Client: An exposed cysteine, next to a tyrosine, marks the site on this HTH-like domain-containing protein from Turicibacter.

The target: MEELRLGKALRELYNQAAQAQDRVIMLYLFGVKHGKMIVEKQLSLSYILCYAQLPESYRSEIEKGIKLGQYVKAIER

The starting nanobody: DVQLVESGGGLVQAGGSLRLSCAASGFTVIDYLMYWGRQAPGKGREWVSGISAGEGYTAYASSVKGRFTISRDNAKNTLYLQMNNLKPEDTALYYCVKVTMGDGPSTDDEDIDEYWGQGTQVTVSS

The predicted pose of the binder on its target:
Amino acid sequence: MEELRLGKALRELYNQAAQAQDRVIMLYLFGVKHGKMIVEKQLSLSYILCYAQLPESYRSEIEKGIKLGQYVKAIER
Amino acid sequence: DVQLVESGGGLVQAGGSLRLSCAASGFTVIDYLMYWGRQAPGKGREWVSGISAGEGYTAYASSVKGRFTISRDNAKNTLYLQMNNLKPEDTALYYCVKVTMGDGPSTDDEDIDEYWGQGTQVTVSS
């Protein structure tokens, strides 16, 4: 359930990118926003990416966002 | 009337191979996220492998990566799990699952549903 919900959230955020180059930034932002839960609950990034209809190769960018989230928080809109 | 009918299970020696099938009716498999789950005796359900709607991105549990391959045949409306180099730890009842997601925000509790098949038994002997 958590991976399914997070996968939908990832797809929504990915689709919000105005340009293709902003999509990597959206992967980072997803990691910043949700990384604490992913680590604490040991959720699978592979399941989350599959549910988001995104390739497994994007795992590394989300992991960078998770690490960045140890130092920053996302601005709420 | 959504139906998922799994088949292809059986008894196999360690190191062997099996191919599971999930015949779907009432929906088109390419339009939905589909996955295989399993439940070993005395354990909870475990996600094994999934395939996304549309382009068919695949993902695997770490315990099966490199040994199992998920695929689908859209003409037959069927999902497959090719299982190679089977281990006794792979012994379980294997389920095919369809995921339905609504168009609402990810925060809506009503938006995600899973439909489960009856399962097919895989038993791997040492």

How do they meet?

Consultant: The nanobody's CDR1 and CDR2 lie around target Cys50, Tyr51 and Gln53, while CDR3 follows the helix carrying Leu4, Arg5, Lys8 and Glu12. Numbering is sequential along each chain, not by antibody convention. All structures and outcomes here are model predictions, untested by experiment. Each round alters the template, the best design so far.

Client: Does p.Asp109Tyr do anything to binding at all?

Consultant: Not really, it's predicted to be neutral. This CDR3 position trades a salt bridge with target Arg5 for packing against it, so the charge seems dispensable.

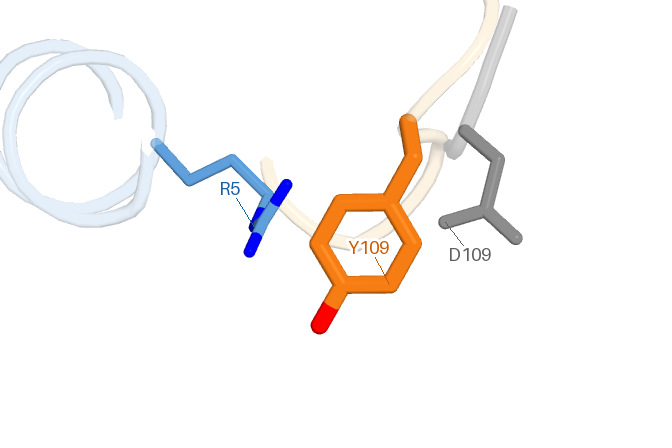
The p.Asp109Tyr replacement beside Arg5, with the old side chain gray, the new one orange and target residues blue. Each close-up shows one of several predicted models, with close polar atoms joined by dashes; the description keeps to bonds found in a majority of the models.

Client: Say we engineer p.Met101Ile into CDR3. Gain, loss, or no real change?

Consultant: A predicted loss. Methionine only grazes target Leu4, Lys8 and Tyr51, whereas isoleucine packs against the latter two. Closer contact doesn't explain the loss; perhaps branching strains the loop.

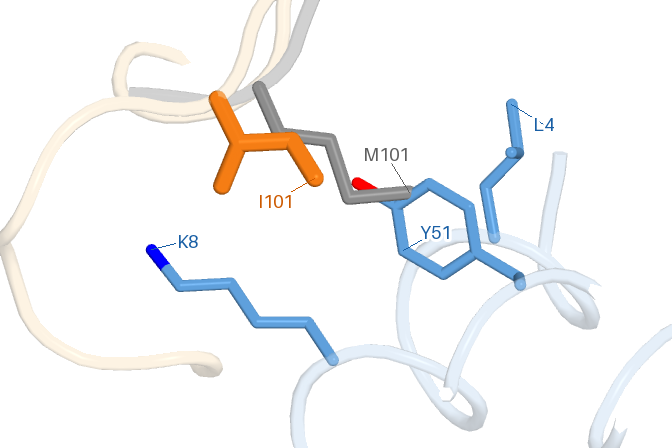
Position 101 in p.Met101Ile, with target Leu4, Lys8 and Tyr51.

Client: If p.Tyr57Met is made, does binding suffer?

Consultant: Yes, in the model. The CDR2 tyrosine covers target Gln53, Leu54 and Pro55; methionine keeps only Leu54, and binder Asp109 loses its salt bridge. A flat ring probably suits this loop better.

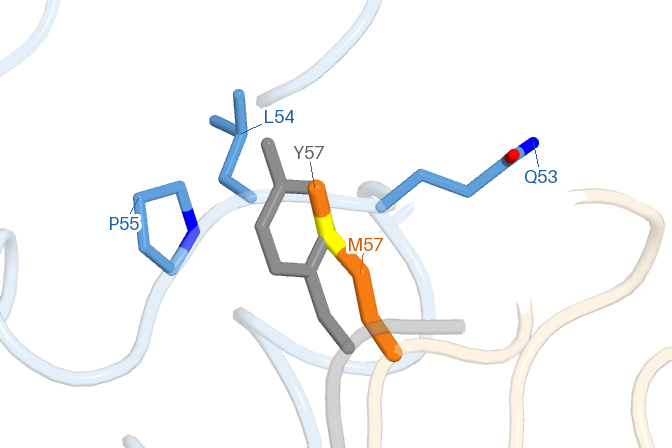
The p.Tyr57Met replacement beside target Gln53, Leu54 and Pro55.

Client: Does p.Val99Phe affect binding?

Consultant: Yes, it's predicted to weaken it. This CDR3 position keeps target Leu4 and adds Tyr51, but the ring may be too bulky there.

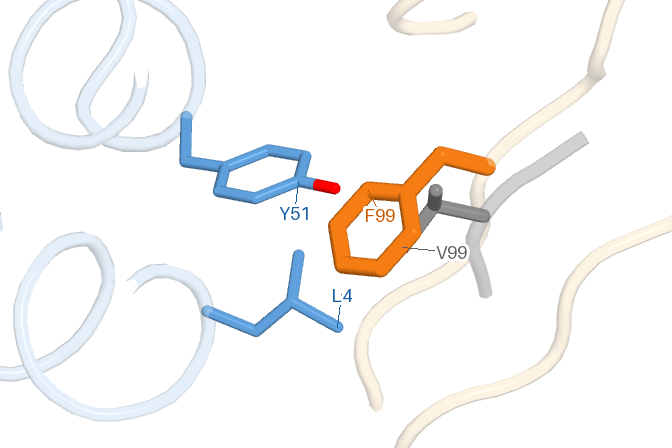
Target Leu4 and Tyr51 around p.Val99Phe.

Client: Suppose we introduce p.Ile51Phe. Gain or loss?

Consultant: No real change is expected. Both CDR2 side chains merely brush target Cys50, so the original template stays.

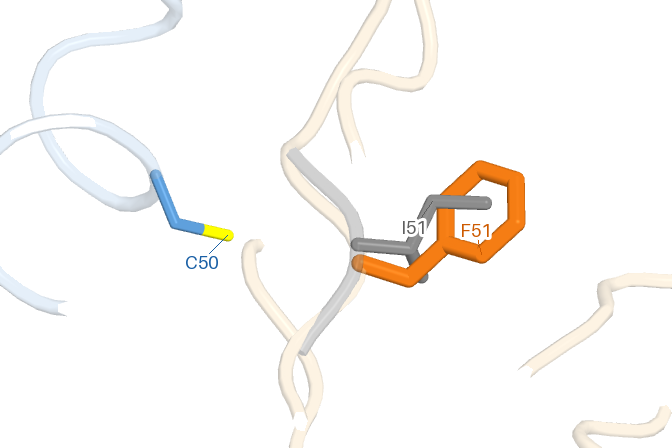
The p.Ile51Phe replacement near target Cys50.

Client: Would p.Leu33His hurt binding?

Consultant: No, predicted binding improves, making this the template. In CDR1, leucine packs against target Cys50 and Tyr51, histidine against Tyr51 and Gln53. Binder Met34 and Ala53 gain backbone hydrogen bonds to Tyr51 and Gln53 respectively, suggesting the loops settle more snugly.

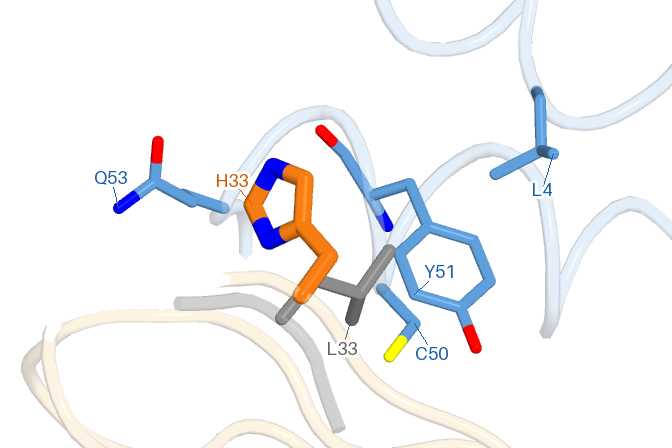
Position 33 in p.Leu33His, with target Cys50, Tyr51 and Gln53.

Client: Does p.Ser106Asn make any difference?

Consultant: Yes, it weakens modelled binding. The CDR3 serine nestles against target Lys8 and Ala9, hydrogen-bonding to Glu12 through both backbone and side chain. Asparagine hardly makes contact, probably being too large to sit so close.

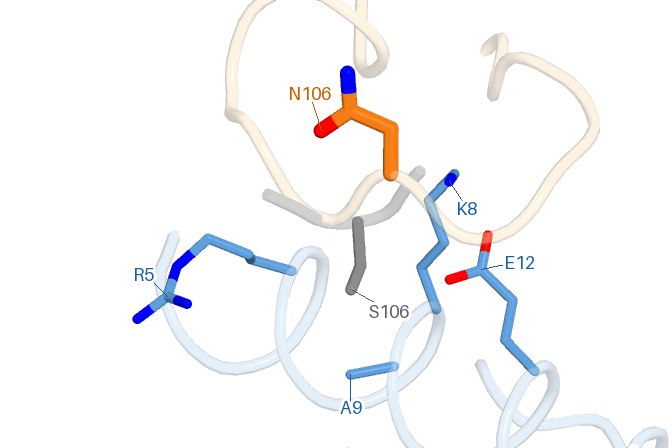
The p.Ser106Asn replacement beside target Lys8, Ala9 and Glu12.

Client: Say we put in p.Tyr57Thr. Which way does binding go?

Consultant: Toward a large predicted loss. Tyrosine now spans target Cys50, Gln53, Leu54 and Pro55, while threonine only skims Cys50 and Leu54. As with methionine, the ring's breadth seems to be missed.

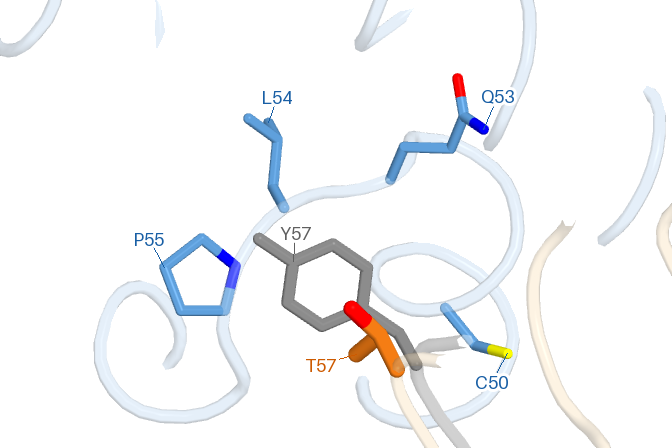
Target Cys50, Gln53, Leu54 and Pro55 around p.Tyr57Thr.

Client: Would binding suffer with p.Gly104Leu?

Consultant: No, it's expected to hold steady. This CDR3 position hydrogen-bonds to target Lys8 through its backbone, which leucine does too.

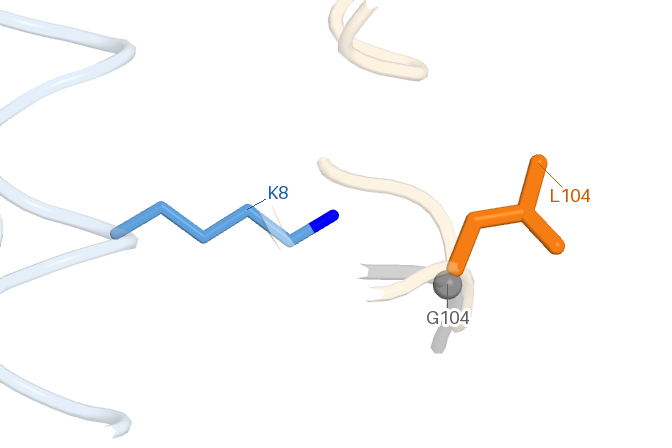
The p.Gly104Leu replacement beside target Lys8.

Client: Does p.Ala53Ser do anything?

Consultant: Not really, by prediction. The CDR2 backbone hydrogen bond to target Gln53 disappears, apparently at little cost.

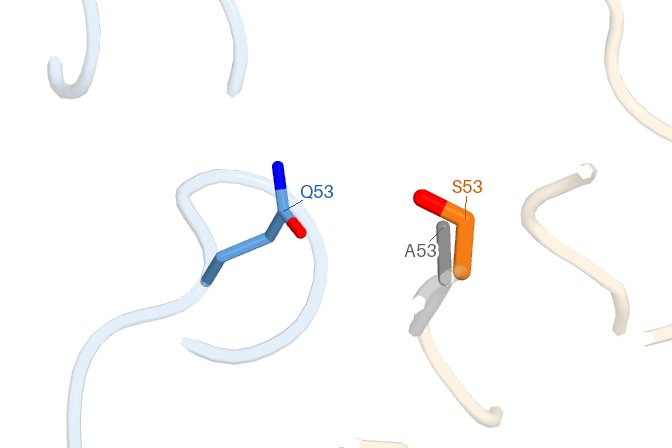
Position 53 in p.Ala53Ser, with target Gln53.

Client: Say we engineer in p.Gly104Ser. Gain, loss, or neither?

Consultant: A computed loss. The backbone bond to target Lys8 survives, but binder Ser106 loses its packing on Lys8 and Ala9 and its side-chain bond to Glu12. Since leucine is tolerated, size is an unlikely cause; serine may reshape the loop.

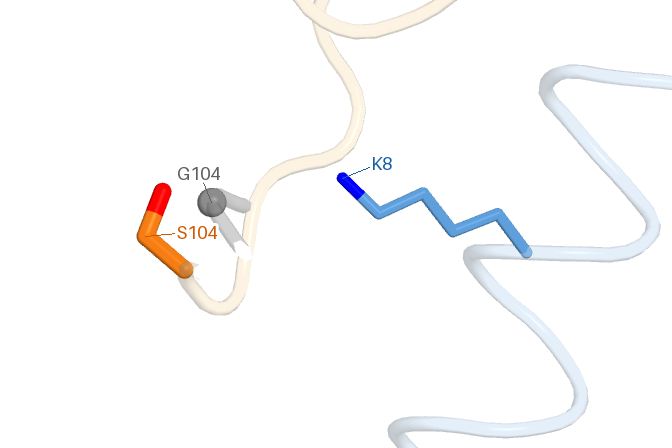
Target Lys8 next to p.Gly104Ser.

Client: If we make p.Tyr35Met, does binding suffer?

Consultant: No, it's predicted to improve, and this joins His33 in the template. Both CDR1 side chains only graze target Tyr51, and binder Met34 loses its bond there, so the contacts leave the gain unexplained.

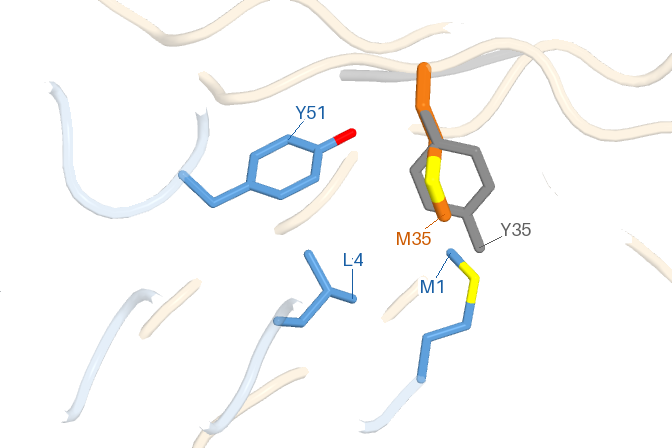
The p.Tyr35Met replacement with target Met1, Leu4 and Tyr51.

Client: Does p.Ala59His change binding?

Consultant: Not really, it's neutral in the model, so alanine stays. In CDR2, alanine rests on target Ser46, Tyr47 and Cys50. Histidine packs against Leu49, Cys50, Pro55 and Glu56, hydrogen-bonding to Glu56 and the Leu54 backbone. But the pose shifts: binder His33 swaps its bond to the Tyr51 backbone for one to Cys50, and Trp47 leaves target Met1 and Leu4, perhaps cancelling the benefit.

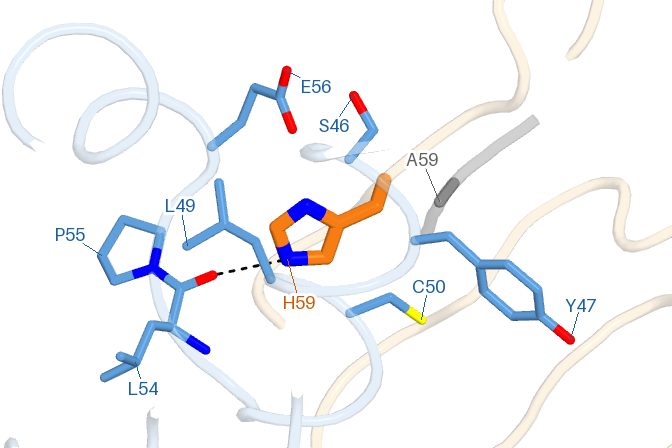
Position 59 in p.Ala59His, with target Leu49, Cys50, Leu54 and Glu56.

Client: Suppose we combine p.Gly50Ile, p.Ile51Leu and p.Gly102Trp. Gain or loss?

Consultant: A large predicted loss. In CDR2, Ile50 adds packing against target Tyr47 and Cys50, while Leu51 remains peripheral. In CDR3, Trp102 meets target Arg11 and Tyr51 but gives up glycine's backbone bond to Lys8. Filling the glycine positions may crowd the interface, though no single replacement can be blamed.

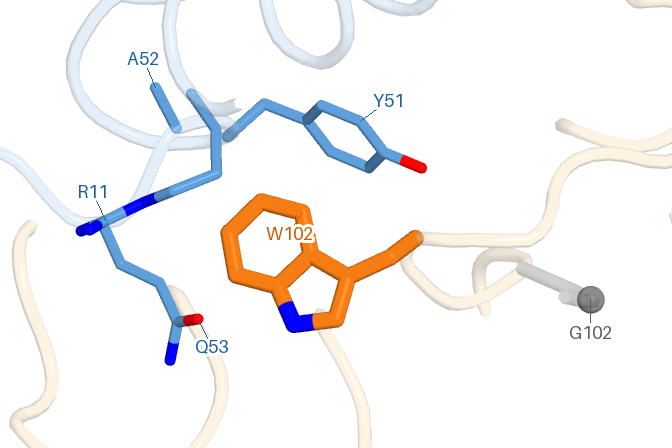
The p.Gly102Trp replacement near target Arg11 and Tyr51, with the old binder laid onto the new pose.

Client: Would p.Glu110Asp harm binding?

Consultant: No, predicted binding holds steady. Neither acid keeps lasting contact with the target from this CDR3 position.

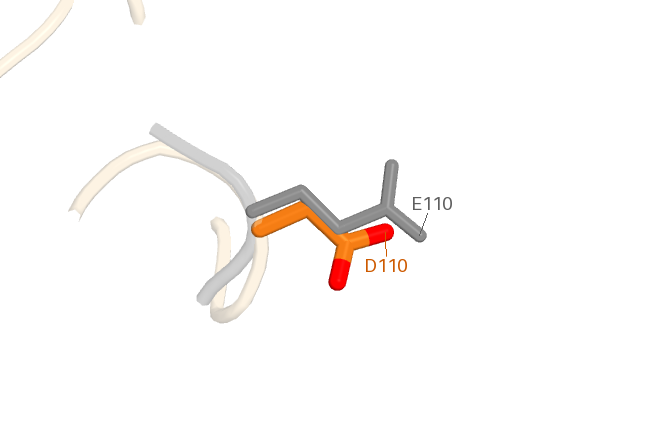
The p.Glu110Asp replacement, with no target residue close enough to draw.

Client: Do p.Ser52Thr, p.Pro105Gly and p.Glu114Thr together affect binding?

Consultant: Yes, they're predicted to weaken it sharply. CDR2's Thr52 adds target Gln53 to its Cys50 contact. In CDR3, Gly105 drops proline's light contact with Lys8 and Glu12, and Thr114 loses glutamate's packing on Leu4 and bond to the Met1 backbone. A looser CDR3 is plausible, but the effects can't be separated.

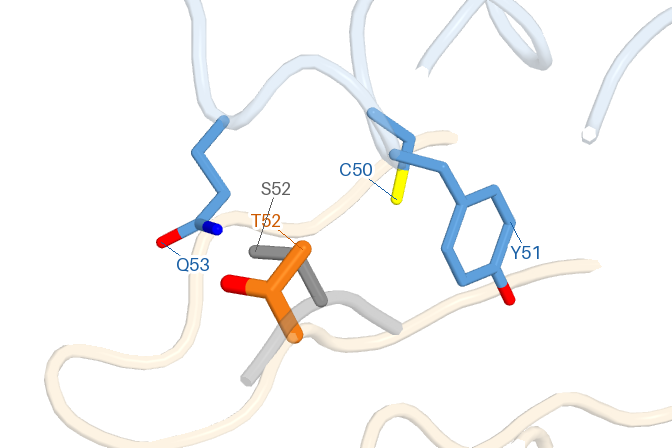
The p.Ser52Thr replacement with target Cys50, Tyr51 and Gln53.

Client: Say we engineer p.Pro105Trp, p.Ile112Gln and p.Glu114Ile into CDR3. Gain, loss, or no change?

Consultant: A large computed loss, with a shifted pose. Trp105 packs against target Lys8 and Arg11, but Gln112 gives up isoleucine's packing on Leu4, Arg5 and Lys8, and Ile114 scarcely reaches Leu4. Uncovering that hydrophobic patch may contribute.

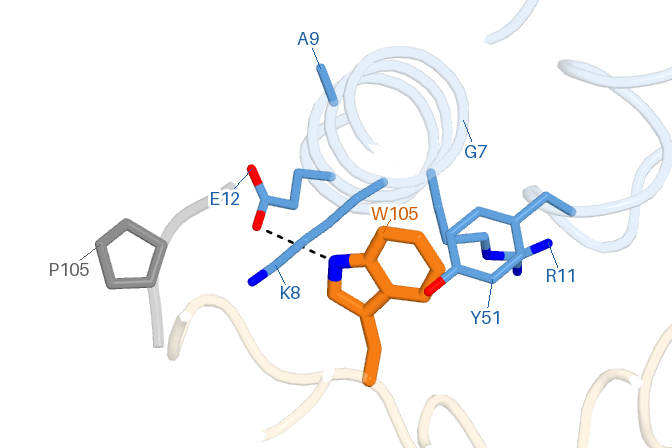
The p.Pro105Trp replacement near target Lys8, Arg11 and Glu12, with the old binder laid onto the new pose.

Client: If p.His33Leu, p.Ala59His and p.Asp113Glu are made together, does binding suffer?

Consultant: No, predicted binding improves greatly, and all three enter the template. The pose shifts, and restored Leu33 covers target Cys50, Tyr51 and Gln53, with binder Met35 now packing on the first two. His59 packs against target Leu49, Cys50 and Glu56 and hydrogen-bonds to the Leu54 and Glu56 backbones. Position 113 in CDR3 has no stable contact either way. His59 alone is neutral, so the combination seems to matter; leucine may suit the shifted pose better.

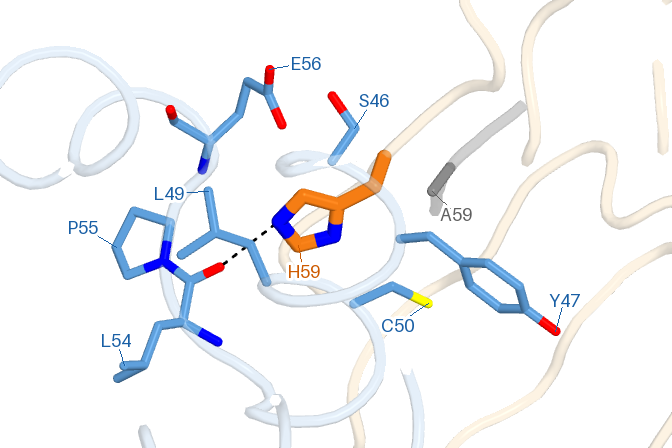
Position 59 in this round's p.Ala59His, with target Leu49, Cys50, Leu54 and Glu56.

Client: Which design is best overall?

Consultant: That one, with a confidently modelled interface and far better predicted binding than the start. Its net replacements are p.Tyr35Met, p.Ala59His and p.Asp113Glu.

Its sequence: DVQLVESGGGLVQAGGSLRLSCAASGFTVIDYLMMWGRQAPGKGREWVSGISAGEGYTHYASSVKGRFTISRDNAKNTLYLQMNNLKPEDTALYYCVKVTMGDGPSTDDEDIEEYWGQGTQVTVSS

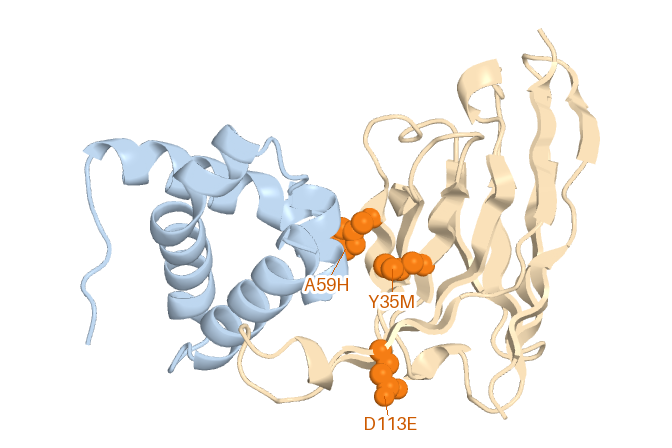
The final complex, target pale blue and binder pale orange, with side chains differing from the start as orange spheres.

Client: So what does this target want?

Consultant: Around target Cys50 and Tyr51, the predictions favor hydrophobic Leu33 and Met35, in combination with His59 bonding to the backbone near Glu56. They favor a broad ring at binder position 57, over target Gln53 to Pro55. Along the target's first helix, they favor small, hydrogen-bonding Ser106 at Glu12 and backbone bonds to Lys8, and probably hydrophobic Ile112 over Leu4. Binder positions 51, 53, 109 and 110 tolerate the replacements tried. The predictions disfavor removing the ring at 57, asparagine at 106, serine at 104, phenylalanine at 99 and isoleucine at 101; the last two show that extra contact alone need not help.